# An antibody Fv against a gammaproteobacterial metal-binding protein

This site posed a problem of mixed chemistry. The target, a metal-binding protein from Gammaproteobacteria, presented a cysteine-bearing loop alongside nonpolar strand and helix surfaces, with charges of both signs among them. A binder had to cover the nonpolar parts without stranding polar groups away from water.

Target sequence: MKLLTQKITTAQLKIESPKITLQCNCCKRVEHGTIPVNAFIDAASYMGWRHVTTSHIEIEAACPSCVRELQQFYQSKQASA

Starting Fv: VH: QVQLQESGPGLVKPSETLSLTCTVSGFSVTLALRHWVRQAPGKGLEWLGVIYKDGRTYYNTPFTSRLTISVDTSKNQFSLKLSSVTAADTAVYYCAREINNALDHWGQGTLVTVSS VL: EIVLTQSPDFQSVTPKEKVTITCRASQSVENYLHWYQQKPDQSPKLLIKHASTLQSGIPSRFSGSGSGTDFTLTINSLEAEDAATYYCQQSYSNLSTFGQGTKLEIK

Predicted starting complex, target first:
């Protein structure tokens, strides 16, 4: 199984200007921020937030700890094969 | 492929504890919120509860004193216990996972009958 | 508790017709409203998430709209295989709820 991570975009944000909310679609952890939107995206990406795609599922936004768990899960499946 | 499968006794006596296990494959049980939903024969869907990654649980109000949802990460499973059952608890029980705020995968369902 | 009320409870429909099902929430759920299809003796299947986003693999004849308290599921050009019970579900609250269901039958 292959895992692809990508930078998040505005599609994953809840924007109630000036407030921005980003929710992990795995564990429901929430990050709060404010405009400008591009600065928020860059900071969240630096922290490790990602859009995650596998052959079987698309996760709109995953927080850093969930990204690590996903990467570990897929590494262990590849190694055991 | 992600699969969820319920297992447990199909017949439970009144006043005893209904115990079900959901076995998850193709995905880690820790990477999603884990729900139980039931459906009495001929009736609609009734949400029972959820367990979060951090172990927090939320139970539908009528069940708060009788329901326990737990996770066994070593077996990639999560479980339901419903104590003090009556005939009103006869239903098909589903496990489901939440990703992207919606229940995107459901088990096949298992009928549990509460009868003497 | 957030109550979801669907309308109608039951509808008998002719193939190829447009079908509209509504779901009304007792308070705003923003766009955290999802639609499921359940065929007889089967598990529910996710159709639409966040009011209007079609789930992968679902035919394009299904669509959803609405926000806040009033939501609509639409089936354009009904197929015989669409005979099922349809449920809305809110995930706005940590205490999720389902609507009572809308049963569609084919005339």
């Amino acid at each position: 199984m292959k895992l692809l991570t990508q930078k998040i975009t505005t599609a994953q944000l809840k924007i109630e200007s000036p407030k921005i909310t980003l929710q992990c679609n795995c564990c429901k952890r929430v990050e709060h921020g404010t405009i400008p939107v591009n600065a928020f995206i860059d900071a969240a990406s630096y922290m490790g937030w990602r859009h995650v795609t596998t052959s079987h599922i698309e996760i709109e936004a995953a927080c850093p700890s969930c990204v690590r768990e996903l990467q570990q899960f897929y590494q262990s499946k590849q190694a055991s094969a | 492929q992600v699969q969820l499968q319920e297992s447990g006794p199909g017949l439970v006596k009144p006043s005893e504890t209904l115990s079900l296990t959901c076995t998850v494959s193709g995905f880690s049980v820790t990477l999603a919120l884990r729900h139980w939903v039931r459906q009495a024969p001929g009736k609609g869907l009734e949400w029972l509860g959820v367990i979060y990654k951090d172990g927090r649980t939320y139970y539908n109000t009528p069940f708060t004193s009788r329901l326990t949802i737990s996770v066994d990460t070593s077996k990639n499973q999560f479980s339901l216990k419903l104590s003090s059952v009556t005939a009103a608890d006869t239903a098909v029980y589903y496990c489901a996972r939440e990703i992207n705020n919606a229940l995107d995968h459901w088990g096949q369902g298992t009928l549990v009958t509460v009868s003497s | 508790e957030i109550v979801l009320t669907q309308s109608p409870d039951f509808q008998s429909v002719t193939p190829k017709e447009k079908v509209t099902i509504t779901c009304r929430a007792s308070q705003s759920v923003e766009n955290y409203l999802h639609w499921y299809q359940q065929k007889p003796d089967q598990s529910p299947k996710l159709l639409i998430k966040h009011a209007s986003t079609l789930q992968s693999g679902i035919p394009s004849r299904f669509s959803g709209s609405g926000s806040g308290t009033d939501f609509t599921l639409t089936i354009n050009s009904l197929e015989a295989e669409d005979a099922a019970t349809y449920y809305c579900q809110q995930s706005y609250s940590n205490l999720s709820t389902f609507g009572q269901g809308t049963k569609l039958e084919i005339k």

Every structure and binding outcome described here was computed, not measured. Binder residues carry H: or L: for the heavy or light chain, target residues have no prefix, and numbering is sequential along each chain. Each mutant was compared with its parent, the best design up to that point.

## CDR-H1 and the helical surface

The H:F27W mutant was predicted to bind far more avidly than the starting design and became the parent. H:Phe27 had only grazed Leu70 and Phe73, whereas tryptophan rested against both Ile57 in a strand and Leu70 in a helix. The larger ring probably bridged these nonpolar surfaces, outweighing the lost contact between H:Ile99 and Cys26.

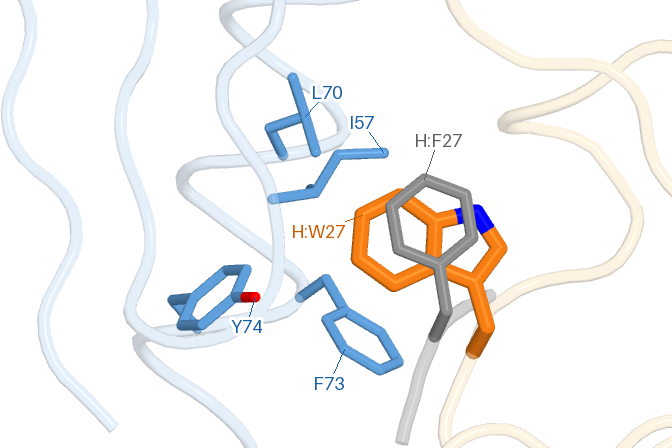
H:F27W beside Ile57, Leu70, Phe73 and Tyr74, with the old side chain gray, the new one orange and target residues blue. These views use one predicted model apiece and draw its polar contacts as dashes; some don't hold up in repeat predictions, and the text doesn't count them.

The mutant combining H:L31T, H:A32L and H:Y52K looked like a far worse binder in the model and was dropped. In the parent, H:Leu31 covered Cys66, Glu69 and Leu70, H:Ala32 brushed Cys26, and H:Tyr52 lay against Lys28. No reliable complex emerged, so the cause remained unclear.

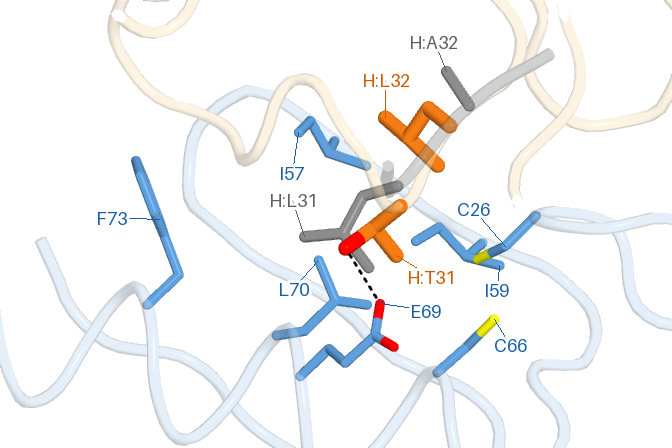
H:L31T and H:A32L near Cys26, Cys66, Glu69 and Leu70.

After H:L31V, the interface was predicted to be more stable, and valine was kept. It preserved leucine's helix contacts and added Cys26. Meanwhile H:Leu33 formed a backbone-to-backbone hydrogen bond with Cys26, H:Trp27 reached Thr54, and H:Ile99 reached Ile59. The shorter side chain may have let CDR-H1 settle closer to the cysteine loop.

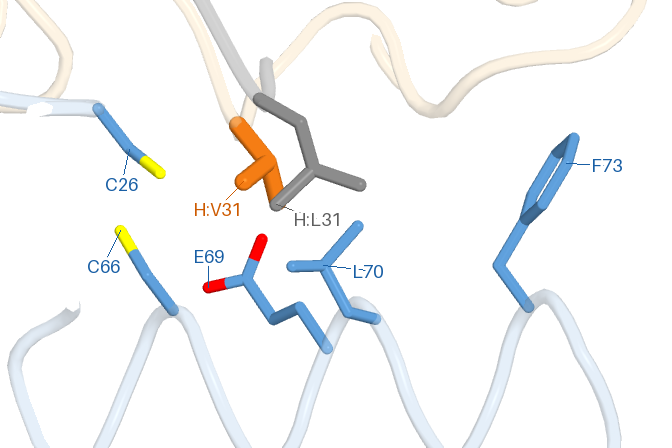
H:L31V among Cys26, Cys66, Glu69 and Leu70.

The H:T30R mutant was expected to associate about as readily as the parent, which stayed in place. Arginine replaced threonine's hydrogen bond to Glu69 with packing and a salt bridge. H:Lys53 gained a hydrogen bond to Ser65, but H:Val31 lost Glu69. The new ion pair perhaps repaid little more than the cost of shedding water.

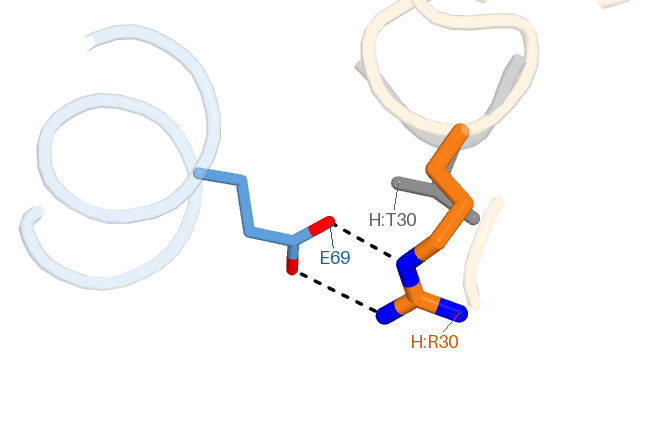
H:T30R beside Glu69.

## The heavy-chain loops around Lys28 and Asn25

With H:L33F, H:K53N and H:N101I applied, predicted binding was greatly reduced, and none was kept. The original residues had contacted Cys27, Lys28 and Cys66, with H:Lys53 also pairing with Glu69 and the H:Asn101 contact to Lys28 being a hydrogen bond. The mutant could not be placed confidently, leaving crowding and lost polar partners as conjectures.

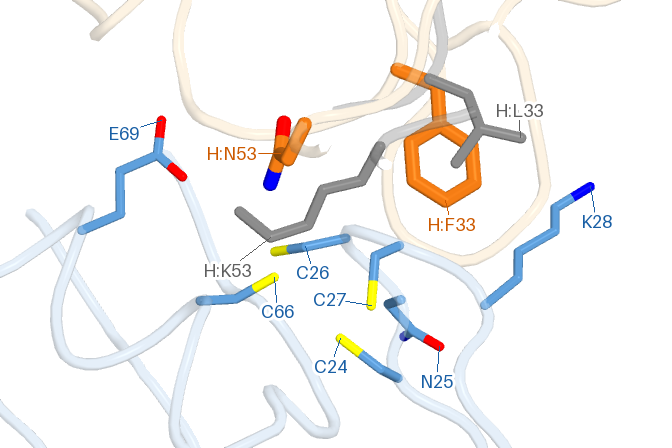
H:L33F and H:K53N near Cys27, Lys28, Cys66 and Glu69.

Together, H:G26A, H:R97F and H:E98T seemed to hurt modelled binding badly and were discarded. H:Ala26 gained a backbone hydrogen bond to Tyr74, and other new contacts appeared, but H:Phe97 found no steady partner. H:Thr98 gave up the salt bridge to Lys28, and H:Leu33 lost its bond to Cys26. These losses plausibly outweighed the gains.

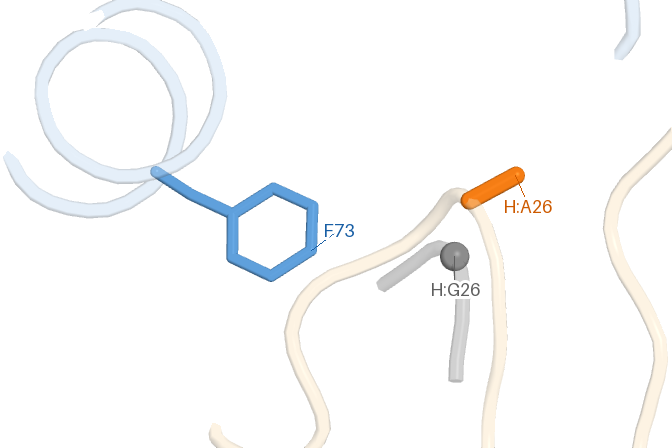
H:G26A beside Phe73.

The mutant with H:S28T and H:Y52R was predicted to bind more avidly and became the parent. Both positions kept their partners, H:Thr28 against Phe73 and H:Arg52 against Lys28, while H:Asn100 gained a hydrogen bond to the Glu60 backbone. Threonine's extra methyl group might suit an aromatic neighbor, but the contacts did not clearly explain the gain or separate the two mutations.

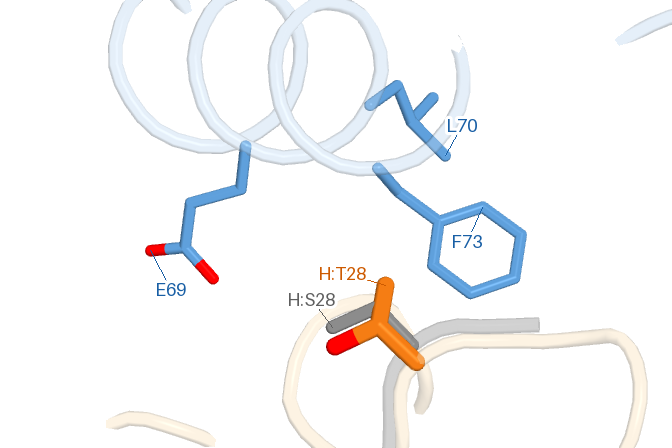
H:S28T near Glu69, Leu70 and Phe73.

The mutant carrying H:T30R, H:R34W and H:N100H looked like a better binder in the model, and all three were carried forward. In CDR-H3, histidine kept the backbone bonds to Asn25 and Glu60, trading other hydrogen bonds for packing against Asn25, Ile59 and Glu60. H:Arg30 took over the Glu69 salt bridge from H:Lys53, and position H:34 still had no steady target contact. Since H:T30R alone had been neutral, the histidine ring was an attractive explanation, although an indirect effect of H:Trp34 remained possible.

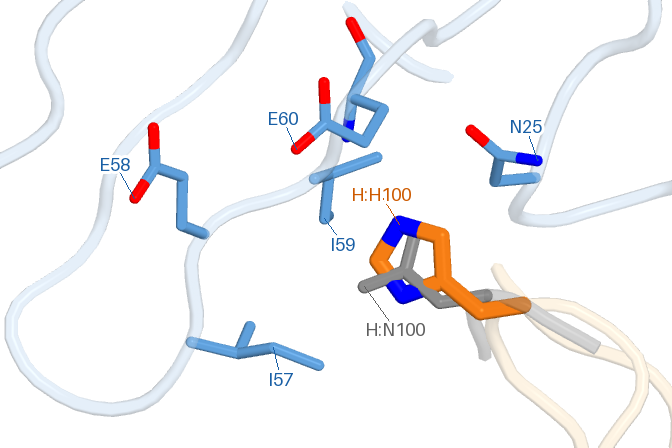
H:N100H beside Asn25, Glu58, Ile59 and Glu60.

## The nonpolar patch at Ile57 and Ile59

After H:W27M and H:I99S, the computed interface was far less stable, and the parent stood. H:Trp27 had by then spanned His56, Ile57, Ile59 and Leu70, while H:Ile99 covered Cys26 and Ile57. No dependable pose was found, but a flexible methionine and a small polar serine would probably cover this patch poorly.

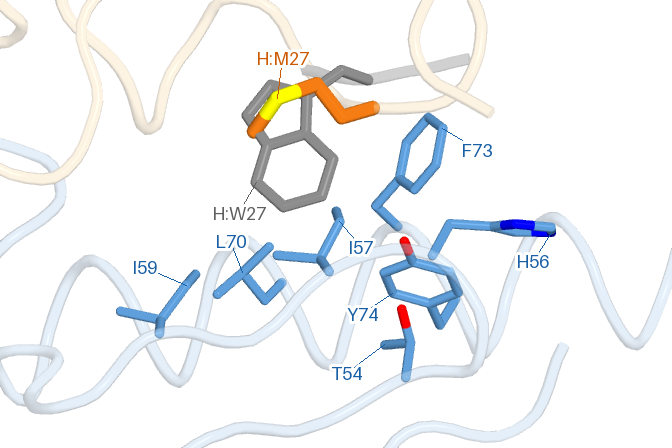
H:W27M among His56, Ile57, Ile59 and Leu70.

The mutant with H:K53W and H:I99H was expected to associate far less readily and was set aside. In CDR-H2, tryptophan left Ser65 and Cys66 for Arg29 and a hydrogen bond to the Cys27 backbone. Histidine kept Cys26 but exchanged Ile57 for Ile59, and both H:Val2 and H:Trp27 lost His56. The new contacts apparently could not replace the old ones.

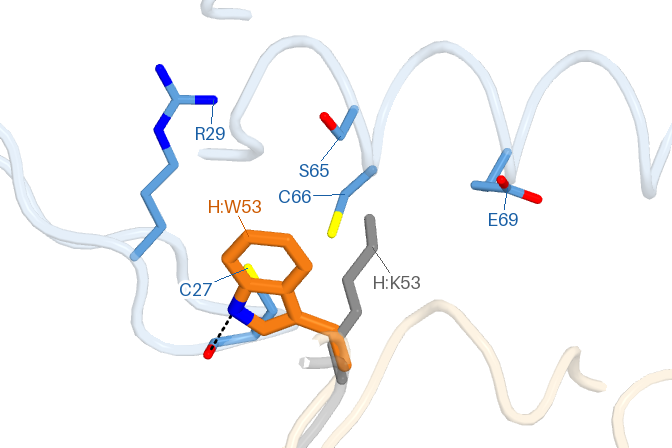
H:K53W near Cys27, Arg29, Ser65 and Cys66.

With H:W27Y and H:D104L applied, predicted binding fell sharply, and neither was retained. Tyrosine offered a smaller ring and a hydroxyl to the largely nonpolar surface that tryptophan had covered. H:Asp104 had only skimmed Ile57 but might have supported the shape of CDR-H3. Without a trustworthy complex, neither idea could be checked.

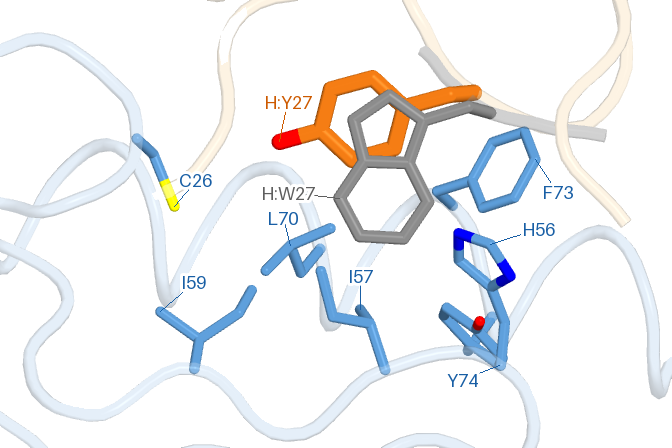
H:W27Y laid onto the parent's pose, near His56, Ile57, Ile59 and Leu70.

## The light-chain contact at Lys14

L:E30D seemed not to matter for modelled binding and was not adopted. Glutamate in CDR-L1 had formed a salt bridge with Lys14, whereas the shorter aspartate made no lasting contact. That ion pair therefore probably contributed little.

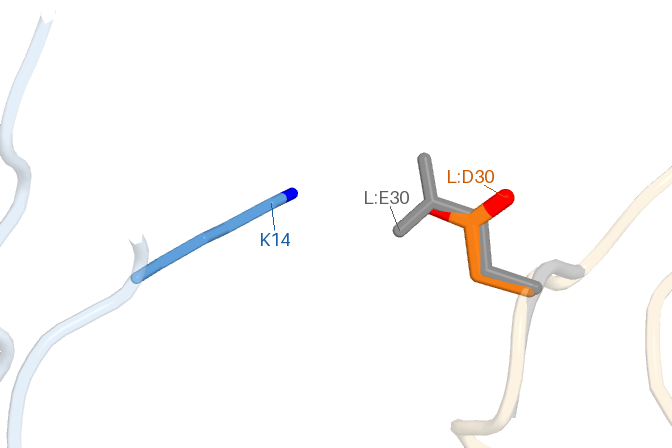
L:E30D beside Lys14.

## The cysteine loop and its charged neighbors

The mutant with H:V31I, H:A32I and H:N101Y was predicted to bind far less avidly and was dropped. All three side chains grew, two beside Cys26 and one where H:Asn101 had lightly touched Gln23 and Lys28. Crowding was plausible, although there was no reliable pose to show it.

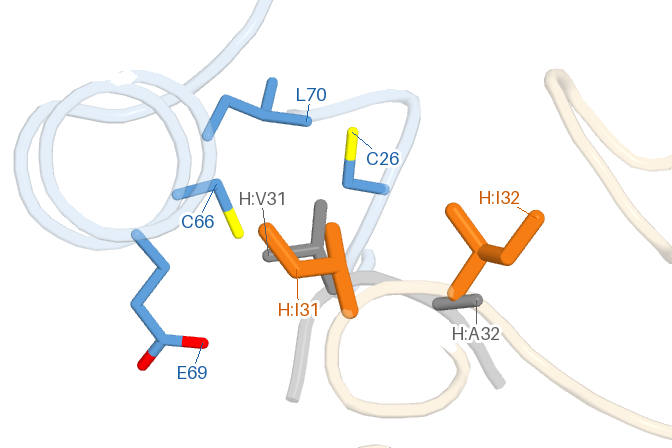
H:V31I and H:A32I near Cys26, Cys66, Glu69 and Leu70.

The combination of H:R30Y, H:L33D and H:R97T looked like a far worse binder in the model, leaving the parent unchanged. It removed the arginines that paired with Glu69 and hydrogen-bonded to His56, and put a carboxylate where leucine had lain against Cys27 and Lys28. No convincing complex formed, and any of these changes could have been responsible.

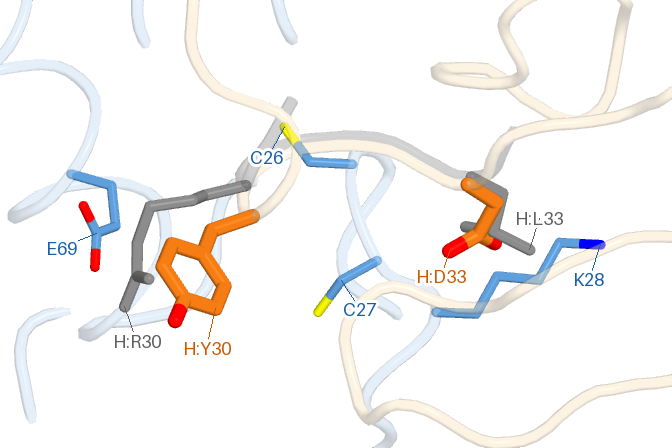
H:R30Y and H:L33D laid onto the parent's pose, near Cys26, Cys27, Lys28 and Glu69.

After H:E98Q and H:H100K, the interface was predicted to be less stable, and the pair was rejected. Neutral glutamine lost the salt bridge to Lys28. Lysine kept the backbone bond to Asn25 and formed an ion pair with Glu60, but gave up histidine's packing against Ile59 and Glu60. The Lys14 bridge also disappeared. The new charge pair apparently did not make up for these losses.

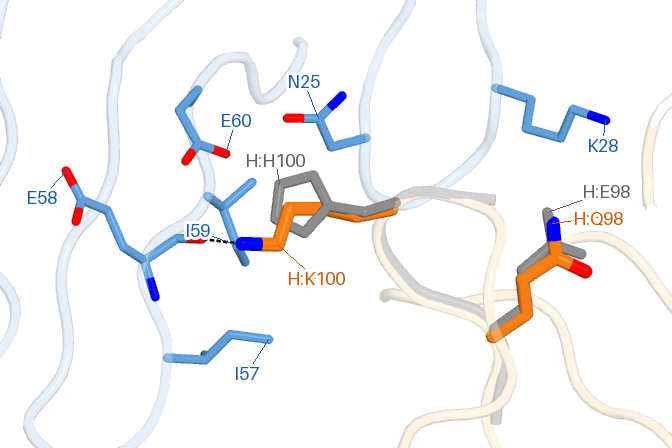
H:H100K and H:E98Q near Asn25, Lys28, Ile59 and Glu60.

The mutant bearing H:T28Y, H:V31Y and L:E30S was expected to associate far less readily and was not kept. It had no dependable bound structure. Because the Lys14 bridge had already appeared dispensable, the tyrosines were likelier causes, one beside Phe73 and the other in valine's place among Cys26, Cys66, Glu69 and Leu70.

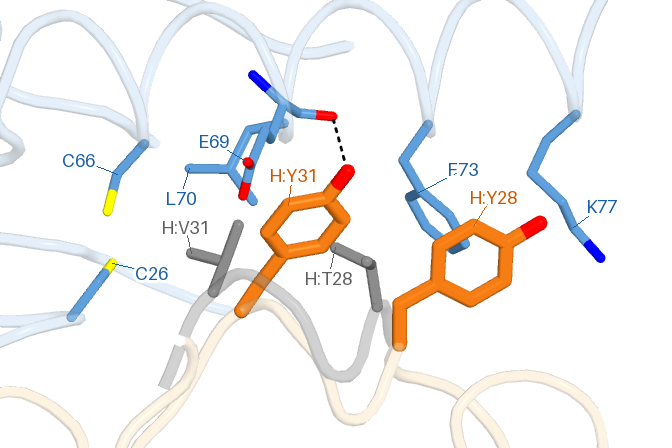
H:V31Y and H:T28Y near Cys26, Cys66, Leu70 and Phe73.

With H:I99F and L:S91D applied, computed binding was much reduced, and the parent was retained. L:Asp91 in CDR-L3 turned a marginal contact with Lys28 into a salt bridge, and H:His100 gained hydrogen bonds. However, H:Phe99 exchanged Ile57 for Ile59, H:Trp27 lost His56 and Ile59, and H:Val2 lost His56. The resemblance to the mutant containing H:I99H suggested that a ring here disturbed the neighboring packing.

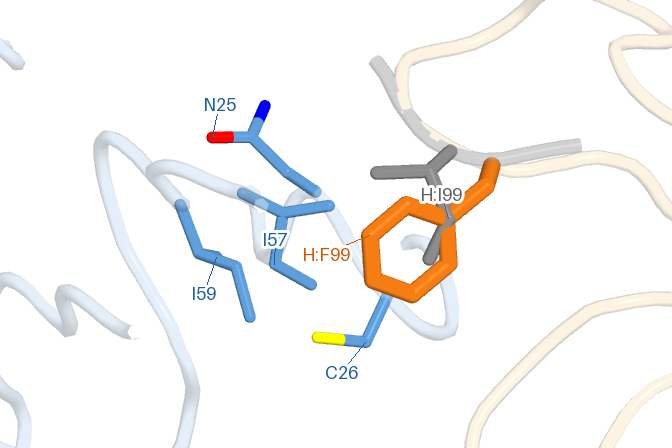
H:I99F among Asn25, Cys26, Ile57 and Ile59.

Together, H:L33I, H:K53R and H:D104Q seemed to hurt predicted binding severely and were discarded. H:Leu33 and H:Lys53 had both rested against Cys27, so altered branching or a broader charged group may have fitted poorly there. Losing the charge of H:Asp104, near Ile57, was another possibility. No reliable pose was available to distinguish them.

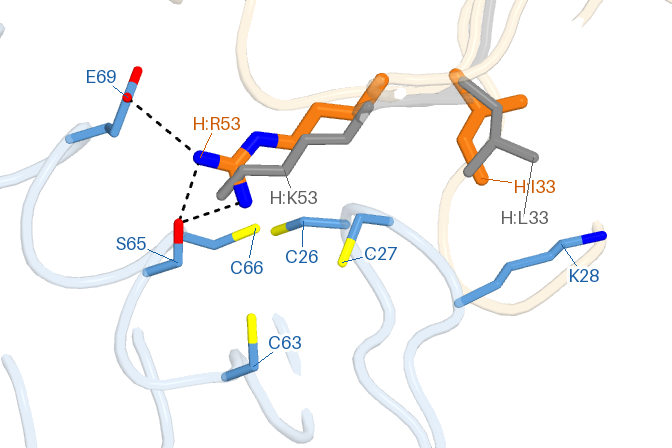
H:K53R and H:L33I near Cys27, Lys28, Ser65 and Cys66.

## The whole interface

The best design carried H:F27W, H:S28T, H:T30R, H:L31V, H:R34W, H:Y52R and H:N100H, with the light chain unchanged. Its interface was modelled with confidence, and it was predicted to bind far better than the starting Fv.

Final Fv: VH: QVQLQESGPGLVKPSETLSLTCTVSGWTVRVALWHWVRQAPGKGLEWLGVIRKDGRTYYNTPFTSRLTISVDTSKNQFSLKLSSVTAADTAVYYCAREIHNALDHWGQGTLVTVSS VL: EIVLTQSPDFQSVTPKEKVTITCRASQSVENYLHWYQQKPDQSPKLLIKHASTLQSGIPSRFSGSGSGTDFTLTINSLEAEDAATYYCQQSYSNLSTFGQGTKLEIK

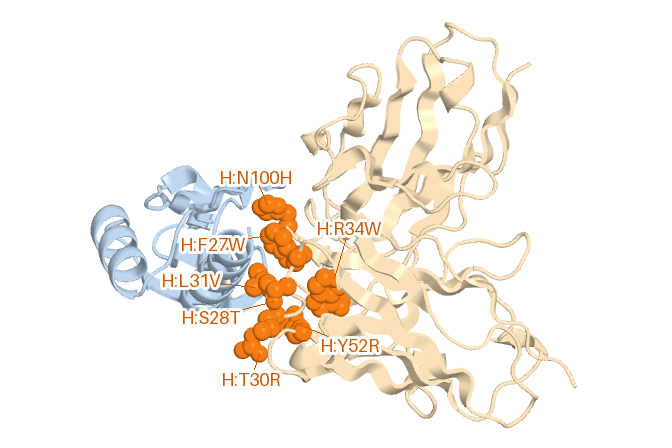
The final complex, with the target pale blue, the binder pale orange and the side chains that differ from the start as orange spheres.

The predictions favored a heavy-chain interface with nonpolar side chains sized to their sites. Single mutations supported a broad tryptophan at H:27, across Ile57 and Leu70, and a compact valine at H:31, between Cys26 and the helix. Evidence from combinations was less direct. It favored isoleucine at H:99 against Cys26 and Ile57, leucine at H:33 and lysine at H:53 around Cys27, and glutamate at H:98 opposite Lys28. Histidine at H:100, along Asn25 and Ile59, belonged to a favorable combination, as did threonine at H:28 and arginine at H:52.

The predictions disfavored combinations that shrank H:27, added bulk at H:31 or H:32, put a ring or a small polar residue at H:99, or neutralized H:98. Salt bridges alone were a poor guide: adding one to Glu69 or removing the one to Lys14 hardly changed predicted binding, and new ones did not rescue mutants that had lost nonpolar packing.